# Reading a minibinder interface, substitution by substitution

The target is a hemerythrin-like domain-containing protein from Nitrospirota.

Target sequence: MEYQGRVKTHLSKLSRALLRLHKALLDDERQSYERVHGRIASSGALLQLVLGDSSFAWLRPLSQLTAKLDELDESKEPEASAQITAVLASIRTLLTPMEEGEGFGRRYYSALQREPDVVLAHTEVKALLGRLPGQKESVR

Starting binder, the first template: MTKLKMLKRILRELVFIYGVIVLGPGAKDELAEVMEENEKVLDSADTPDEAKKKVQDFVDEKYPIN

Predicted structure:
């Protein structure tokens, strides 16, 4: 019945799926990092690496968009709808795997080749994005 | 935006993301309480180095992993 209520429900599912994707990517990078540098001793130490170490900092654009989506999903402001549309477009662009280049897309492509949990989370996110406004119908 | 304000924004985002990752996807209510507490931690920090240290200690306390 309520169009806004259905979009909010789908946004909540997307937010959770993005967090699962973020976790899978973080875990994959953590494994690679620890193989070379030894165990990361605490959550605070990991947070510092994501804040400033090149091995992890590439994840920050996903962190920023995920947190923004969660904020907008809770918002009741009328302007939130336009901001949600912009954030969804940014998420779709960010999560485009790229075999070549530098930045998020290349690292994302590599993680998809390496880790089944990333593939599963990626697939869930893509399915949810396909059900939200602004997405052309696409099976791939 | 000042360096401190920008850093506090980034730290808030990371504490949120890592809270969900560590506590699990069903812990949003518990996470809301953690985020309220984190706001007090951020408010108490007057420099970037202080903010980093205080939030690192806060995350270690709230999200223990070993």
């Amino acid at each position: 019945m309520e169009y806004q209520g259905r979009v909010k429900t789908h946004l909540s599912k997307l937010s959770r799926a993005l967090l699962r994707l973020h976790k899978a990517l973080l875990d994959d990078e953590r494994q690679s990092y620890e193989r070379v540098h030894g165990r990361i001793a605490s959550s605070g130490a990991l947070l510092q690496l994501v804040l400033g170490d090149s091995s992890f900092a590439w994840l920050r654009p996903l962190s920023q968009l995920t947190a923004k989506l969660d904020e907008l999903d809770e918002s009741k402001e009328p302007e939130a709808s336009a901001q949600i549309t912009a954030v969804l477009a940014s998420i779709r662009t960010l999560l485009t795997p790229m075999e070549e280049g530098e930045g998020f897309g290349r690292r994302y492509y590599s993680a998809l080749q390496r880790e089944p949990d990333v593939v599963l989370a990626h697939t869930e996110v893509k399915a949810l994005l396909g059900r939200l406004p602004g997405q052309k119908e696409s099976v791939r | 935006m000042t360096k401190l304000k920008m850093l506090k924004r980034i730290l808030r985002e990371l504490v949120f993301i890592y809270g969900v990752i560590v506590l699990g996807p069903g812990a949003k209510d518990e996470l809301a309480e953690v985020m309220e507490e984190n706001e007090k931690v951020l408010d108490s920090a007057d420099t970037p180095d202080e903010a980093k240290k205080k939030v690192q200690d806060f995350v270690d306390e709230k999200y223990p992993i070993n």

All structures and binding effects described here are computed, not measured.

## Helix 3, helix 1 and the C-terminal loop

Predicted binding by the K52D+V59Q candidate trails far behind that of the template. Both positions lie in binder helix 3, where the K52 backbone hydrogen-bonds to target Q48 and V59 rests against target S43. The candidate cannot be placed reliably on the target, so its contacts are unknown. The charge reversal, the longer polar side chain at 59, or both may be responsible.

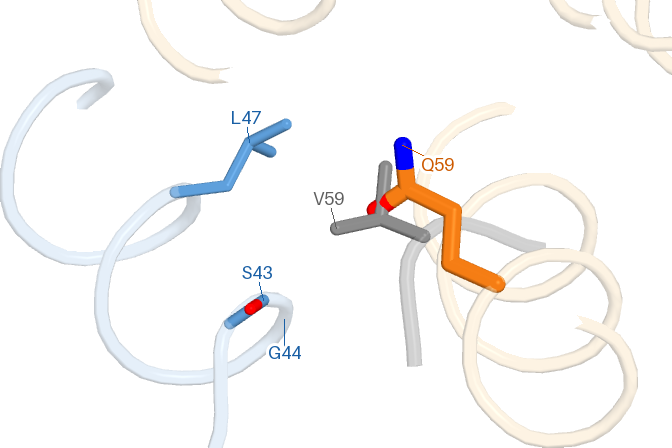
V59Q laid onto the template's pose near target S43, G44 and L47, with the old side chain gray, the new one orange and target residues blue. In every panel, a dashed line is a polar contact in that particular model; only those that persist from model to model count as bonds in the text.

Following E13Q+V59N, the modelled complex shows greatly impaired binding. In the template, E13 of helix 1 lies against target Q64 and A67; in the candidate, no dependable arrangement emerges. This pair and the previous one both replace binder V59 with an amide, which suggests that the position prefers a nonpolar side chain, though neither isolates it.

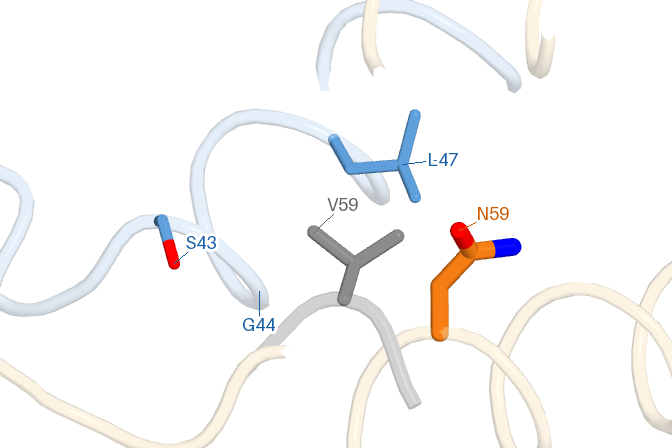
V59N beside target S43, G44 and L47.

Here I17H+V22H sharply lowers predicted binding. Binder I17 nestles against target H22, S63 and T66, whereas binder V22 has no lasting contact. The candidate's placement is uncertain, but position 17 is the likelier cause, since a flat, polar ring may fit poorly where a branched hydrocarbon sits.

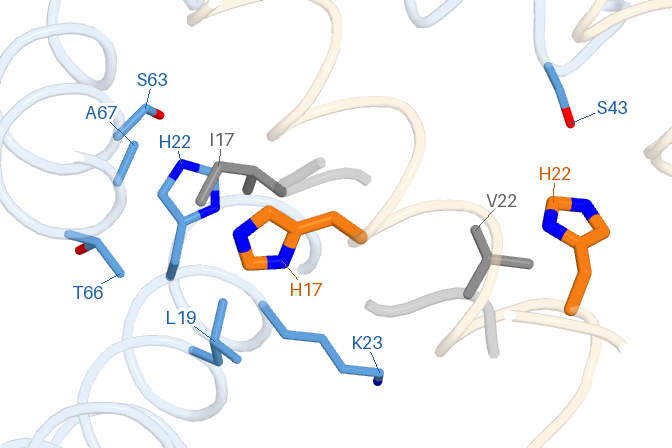
I17H+V22H with target residues including H22, S63 and T66.

Following D60P+Y63V, the binder is expected to hold the target much more weakly. Binder D60 hydrogen-bonds to target S42 and the G44 backbone, while the backbone of binder Y63, in the C-terminal loop, bonds to target S43. No reliable complex shows what replaces these bonds. Proline lacks aspartate's carboxylate and may also distort helix 3, displacing the loop that follows.

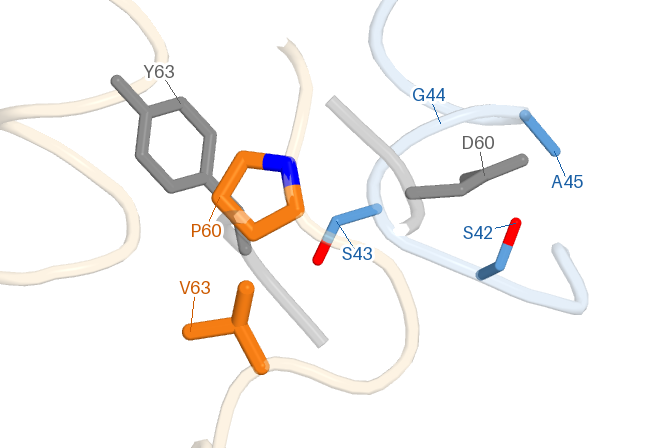
D60P+Y63V beside target S42, S43, G44 and A45.

Computed binding by the I17K+Y18F candidate falls far short of the template's, and its position on the target is unresolved. Lysine brings a charge to the packed site of binder I17. Phenylalanine keeps the ring that binder Y18 sets against target L26, L47 and V50, but drops the hydroxyl. Either change could matter.

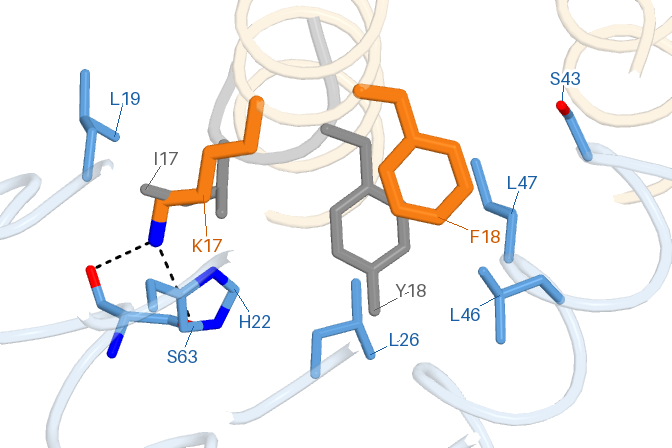
I17K+Y18F among target residues including H22, L26, L47 and S63.

Following V15M+I21F, the complex shows impaired binding in the prediction. Binder V15 only grazes target L47, and methionine there finds no steady partner. Binder F21 keeps isoleucine's contact with target K23 and adds L19, while binder D60 gains a hydrogen bond to the target S43 backbone. These added contacts do not explain the loss.

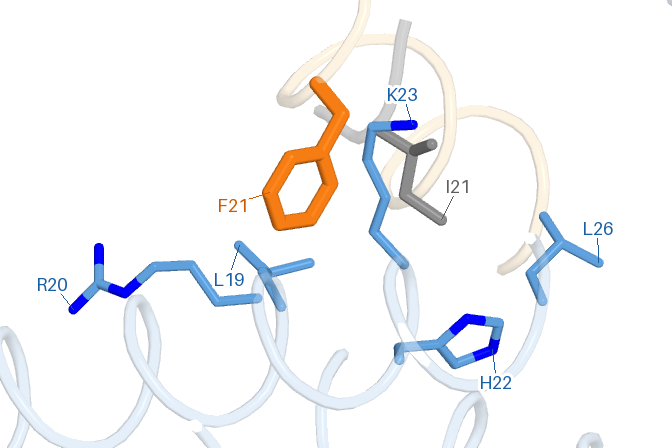
I21F near target residues including L19 and K23.

Here Q56N+N66R keeps predicted binding about steady. Binder Q56 touches target G44 and Q48 and hydrogen-bonds to the latter; the shorter asparagine reaches only G44. At the binder's C terminus, neither N66 nor R66 engages the target consistently. The glutamine's hydrogen bond appears dispensable, and the template stays as it is.

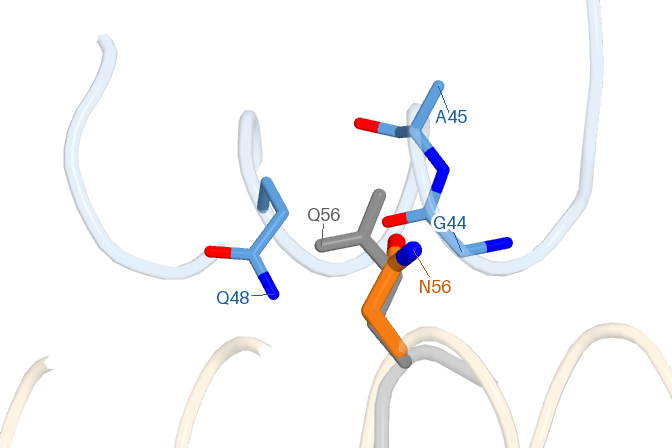
Q56N beside target G44, A45 and Q48.

## The middle of helix 1

Following I17E+Y18F, the binder is predicted to bind far more weakly, with no trustworthy placement. Histidine, lysine and glutamate at binder position 17 have each accompanied a large loss. A need for nonpolar packing near target H22 would fit all three, but each comes with a second substitution, and Y18F is shared by both charged candidates.

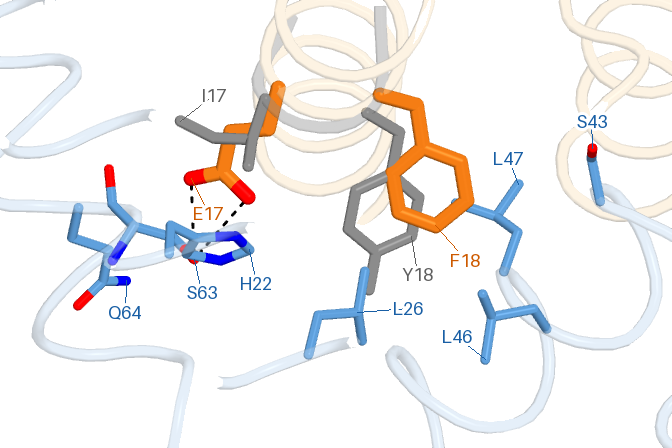
I17E+Y18F among target residues including H22, L26, L47 and S63.

Modelled binding by the L14G+F16G candidate lags far behind that of the template. Binder L14 meets a hydrophobic patch formed by target L47, V50 and L51, and binder F16 lies over target A67 and D70. Glycine removes both side chains and tends to destabilize helices, so lost packing and a looser helix 1 are both plausible reasons why no clear complex emerges.

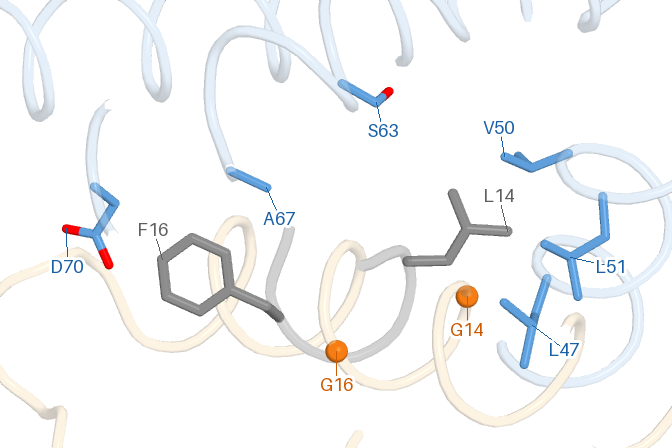
L14G+F16G with target L47, V50, L51, S63, A67 and D70.

Following E13N, the computed complex shows greatly improved binding. Binder E13 lies against target Q64 and A67, whereas N13 touches target L19 and hydrogen-bonds to D70. Asparagine offers a hydrogen-bond donor and removes a negative charge near that aspartate, which probably explains the preference. The earlier E13Q also supplies an amide, but its length may be unsuitable, or V59N may mask a benefit.

The whole binder shifts as well. Its M1 reaches target K68 and E71, and its R9 meets target A67, while its F16 leaves target A67 and D70 and its I17 leaves target S63. This candidate becomes the template.

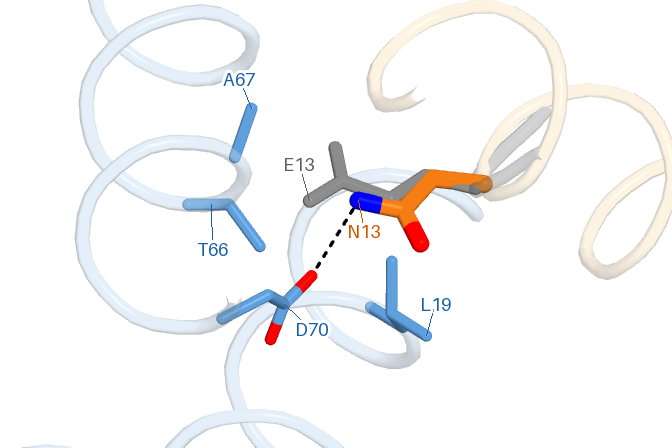
E13N, with the old binder laid onto the new pose, near target L19, T66, A67 and D70.

## The contact face of helix 3 and the ends of helix 1

Here V59Q, now on its own, lowers predicted binding. Glutamine still rests against target S43, but binder D60 loses the hydrogen bond it makes to the S43 backbone in the template. A compact valine may let this part of helix 3 sit closely enough for that neighboring bond to form.

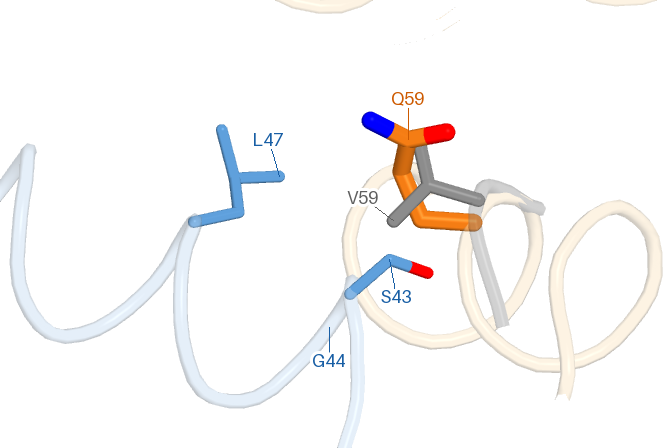
V59Q beside target S43, G44 and L47.

Following Q56V, the binder is expected to bind about as strongly as before. In the shifted template, binder Q56 touches target L47; valine touches G44 and Q48 as well. Binder V59 also gains target L47, but binder L11 loses it, and binder D60 loses its bond to the target S43 backbone. These changes may offset one another, and Q56V is not kept.

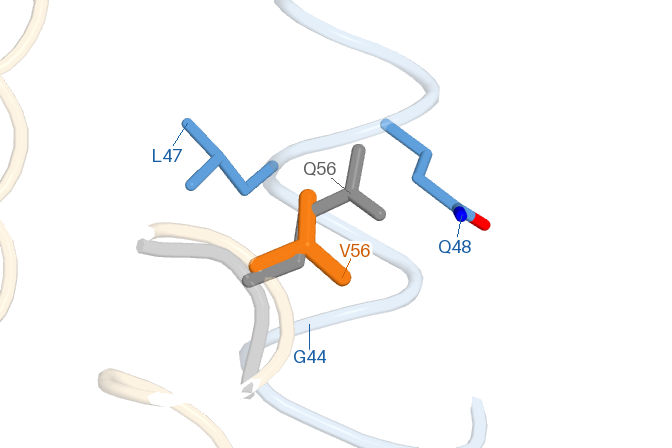
Q56V against target G44, L47 and Q48.

Predicted binding by the L7M+I21T candidate surpasses that of the template. Binder position 7 only brushes target L51 with either side chain, while the smaller, polar T21 eases away from target K23. Elsewhere, binder R9 gains target D70, and binder I10 and L11 lose target Q64 and L51, respectively. Threonine may suit the charged surroundings of the target lysine, but the contacts give no clear explanation. Both substitutions enter the template.

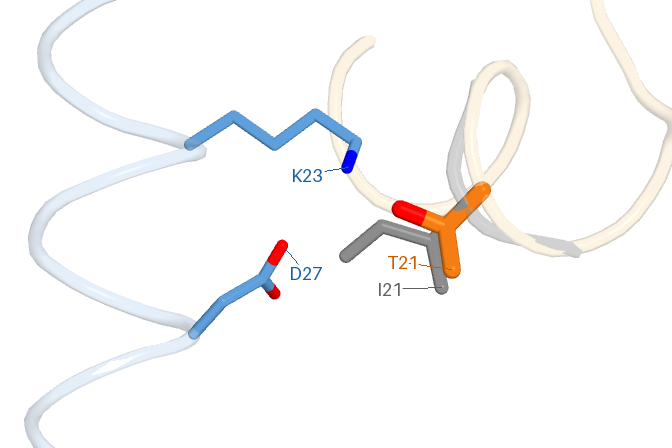
I21T near target K23 and D27.

Following Q56H+Y63L, the modelled complex shows improved binding. Binder H56 trades glutamine's contact with target L47 for packing against G44 and Q48 and a hydrogen bond to the G44 backbone. Binder L63 preserves the bond to target S43, which uses the binder's main chain. Farther along the loop, the I65 backbone gains a bond to target S43, and binder N66 gains one to the target A41 backbone. This wider network may account for the gain, though neither substitution can be credited alone. Both are carried forward.

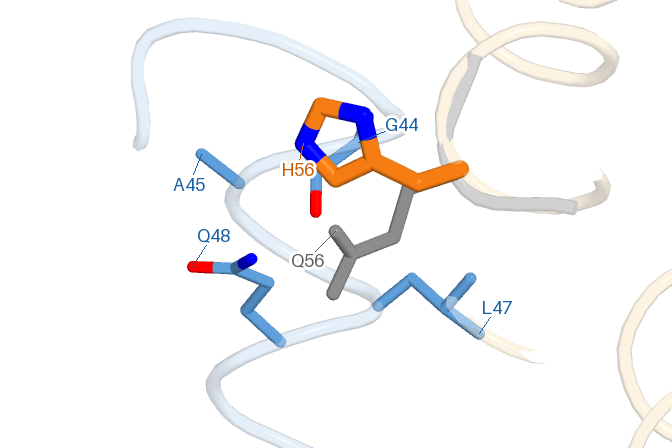
Q56H beside target G44, A45, L47 and Q48.

## The rim of the interface

Here R9Y+T21S leaves computed binding essentially steady. Binder R9 lies against target A67 and E71 and forms a salt bridge with E74. Tyrosine spreads over these residues and D70, replacing the salt bridge with a hydrogen bond in what may be an even exchange. Binder S21, like threonine, only skims target K23 and D27. The template is unchanged.

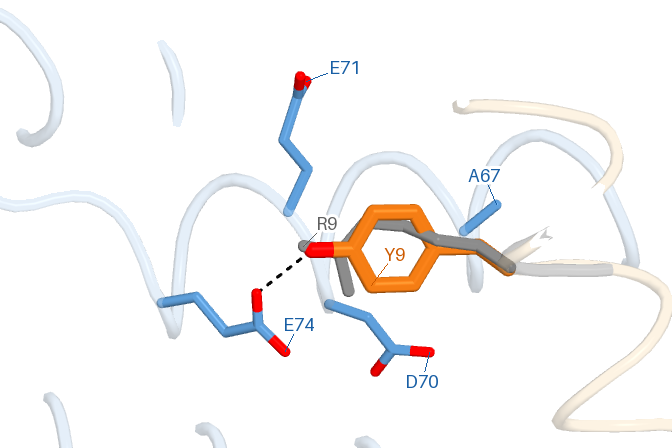
R9Y over target A67, D70, E71 and E74.

Following K5E+P48K, the binder is predicted to hold the target about as strongly as before. Binder K5 forms a salt bridge with target E71, which glutamate gives up, and binder position 48 has no lasting contact either way. That salt bridge seems to contribute little, as is common for ion pairs exposed to water. Neither substitution is kept.

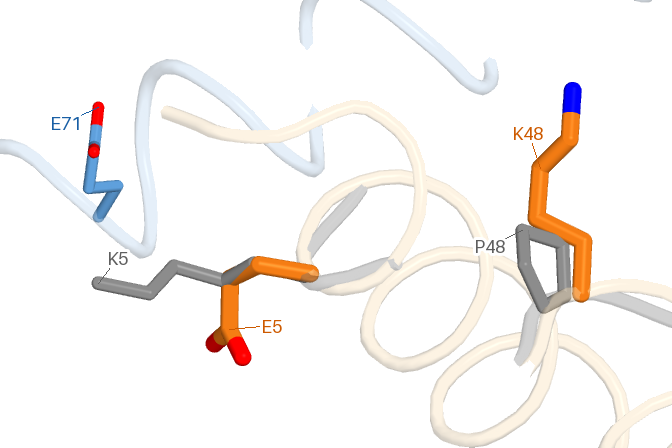
K5E+P48K shown with target E71.

Predicted binding by the T21Y+I65D candidate falls far below that of the template. Binder Y21 presses against target K23, which binder V20 no longer reaches. Binder D65 forms a salt bridge with target R30, but gives up isoleucine's packing against target S42 and S43 and its backbone bond to S43. Binder H56 and D60 also lose their bonds to the target backbone at G44 and S43, respectively. The new ion pair apparently cannot make up for the disrupted network, although bulk at position 21 may share the blame.

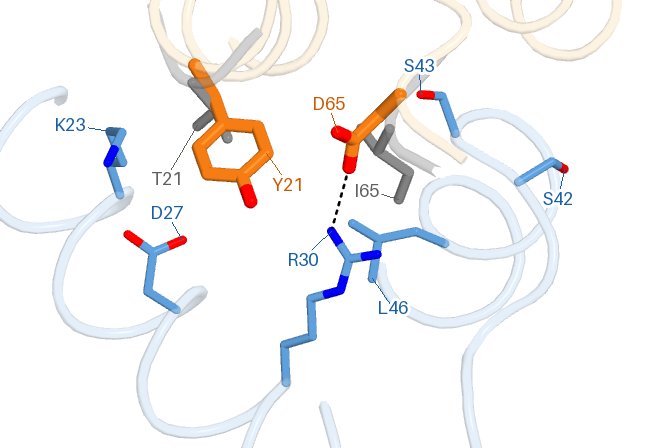
T21Y+I65D with target residues including K23, R30, S42 and S43.

Following F16Y, the computed complex shows practically unchanged binding. In this template, binder F16 lies against target R16 and L19, and tyrosine keeps both contacts. The ring seems to do the work, with the hydroxyl adding little, so the template retains phenylalanine.

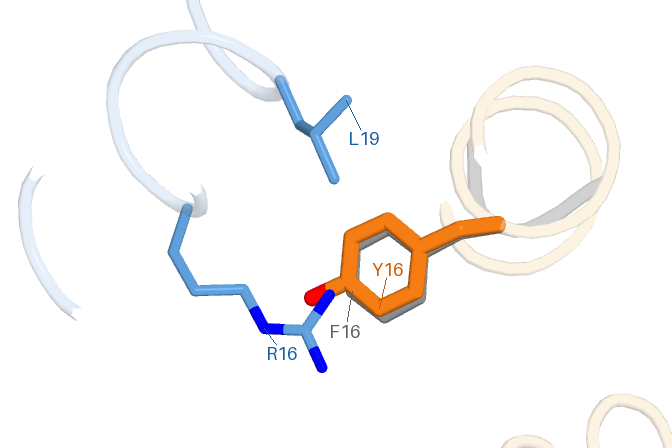
F16Y against target R16 and L19.

Here M6N holds predicted binding roughly level. Binder M6 stretches across target Q64, A67 and K68, whereas asparagine hydrogen-bonds to Q64. Binder Y18 gains a bond to the target S43 backbone, while binder K5 loses its salt bridge to target E71 and binder I10 leaves target S63. Position 6 appears to accept either packing or a polar contact, and the template keeps methionine.

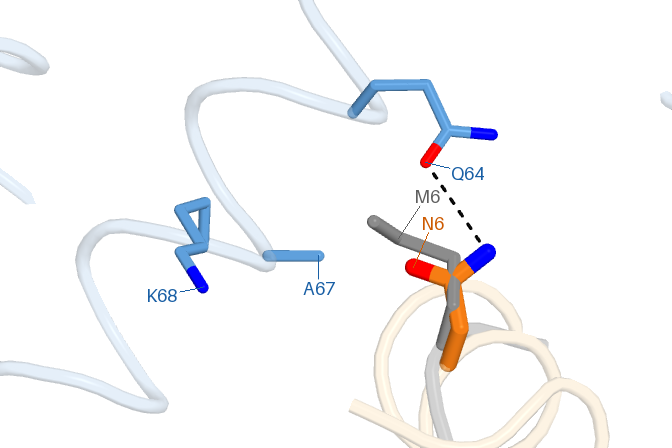
M6N near target Q64, A67 and K68.

## The whole interface

The best design carries L7M+E13N+I21T+Q56H+Y63L and is predicted to bind far better than the starting binder, with a confidently modelled interface.

Final sequence: MTKLKMMKRILRNLVFIYGVTVLGPGAKDELAEVMEENEKVLDSADTPDEAKKKVHDFVDEKLPIN

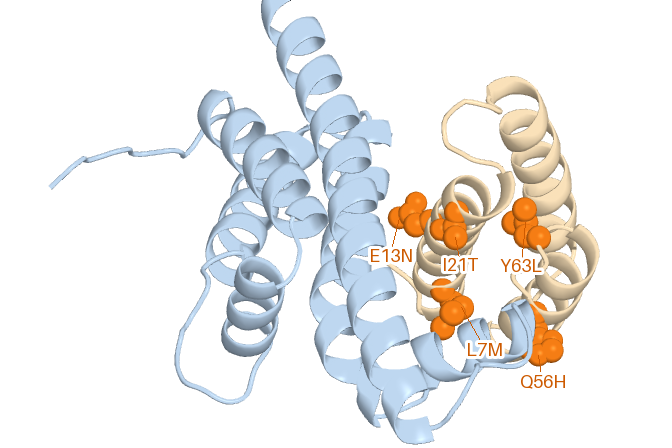
The final complex, with the target pale blue, the binder pale orange and the side chains that differ from the start as orange spheres.

On binder helix 1, the predictions most clearly favor a short, neutral amide at position 13, hydrogen-bonded to target D70. Around it, they favor keeping a hydrophobic face: binder L14 against target L47, V50 and L51, binder I17 against target H22 and K23, and an aromatic ring at binder 16 against target R16 and L19. Binder Y18 is also worth preserving, as it touches target S43 and L46 and bonds to the L47 backbone. Binder position 21 seems to prefer a small, polar side chain. The evidence for positions 14, 17, 18 and 21 comes only from paired substitutions.

On helix 3 and the loop, the predictions favor a close fit to target A41 through G44. Compact, nonpolar side chains at binder 59 and 65 supply packing, while binder H56, D60, N66 and the loop's main chain supply hydrogen bonds. Binder positions 5, 6 and 9, at the rim, appear more tolerant.

The binder changes that accompany predicted losses, and so are best avoided, are glycines at 14 and 16, polar or charged residues at 17, large rings at 21, amides at 59, proline at 60 and aspartate at 65.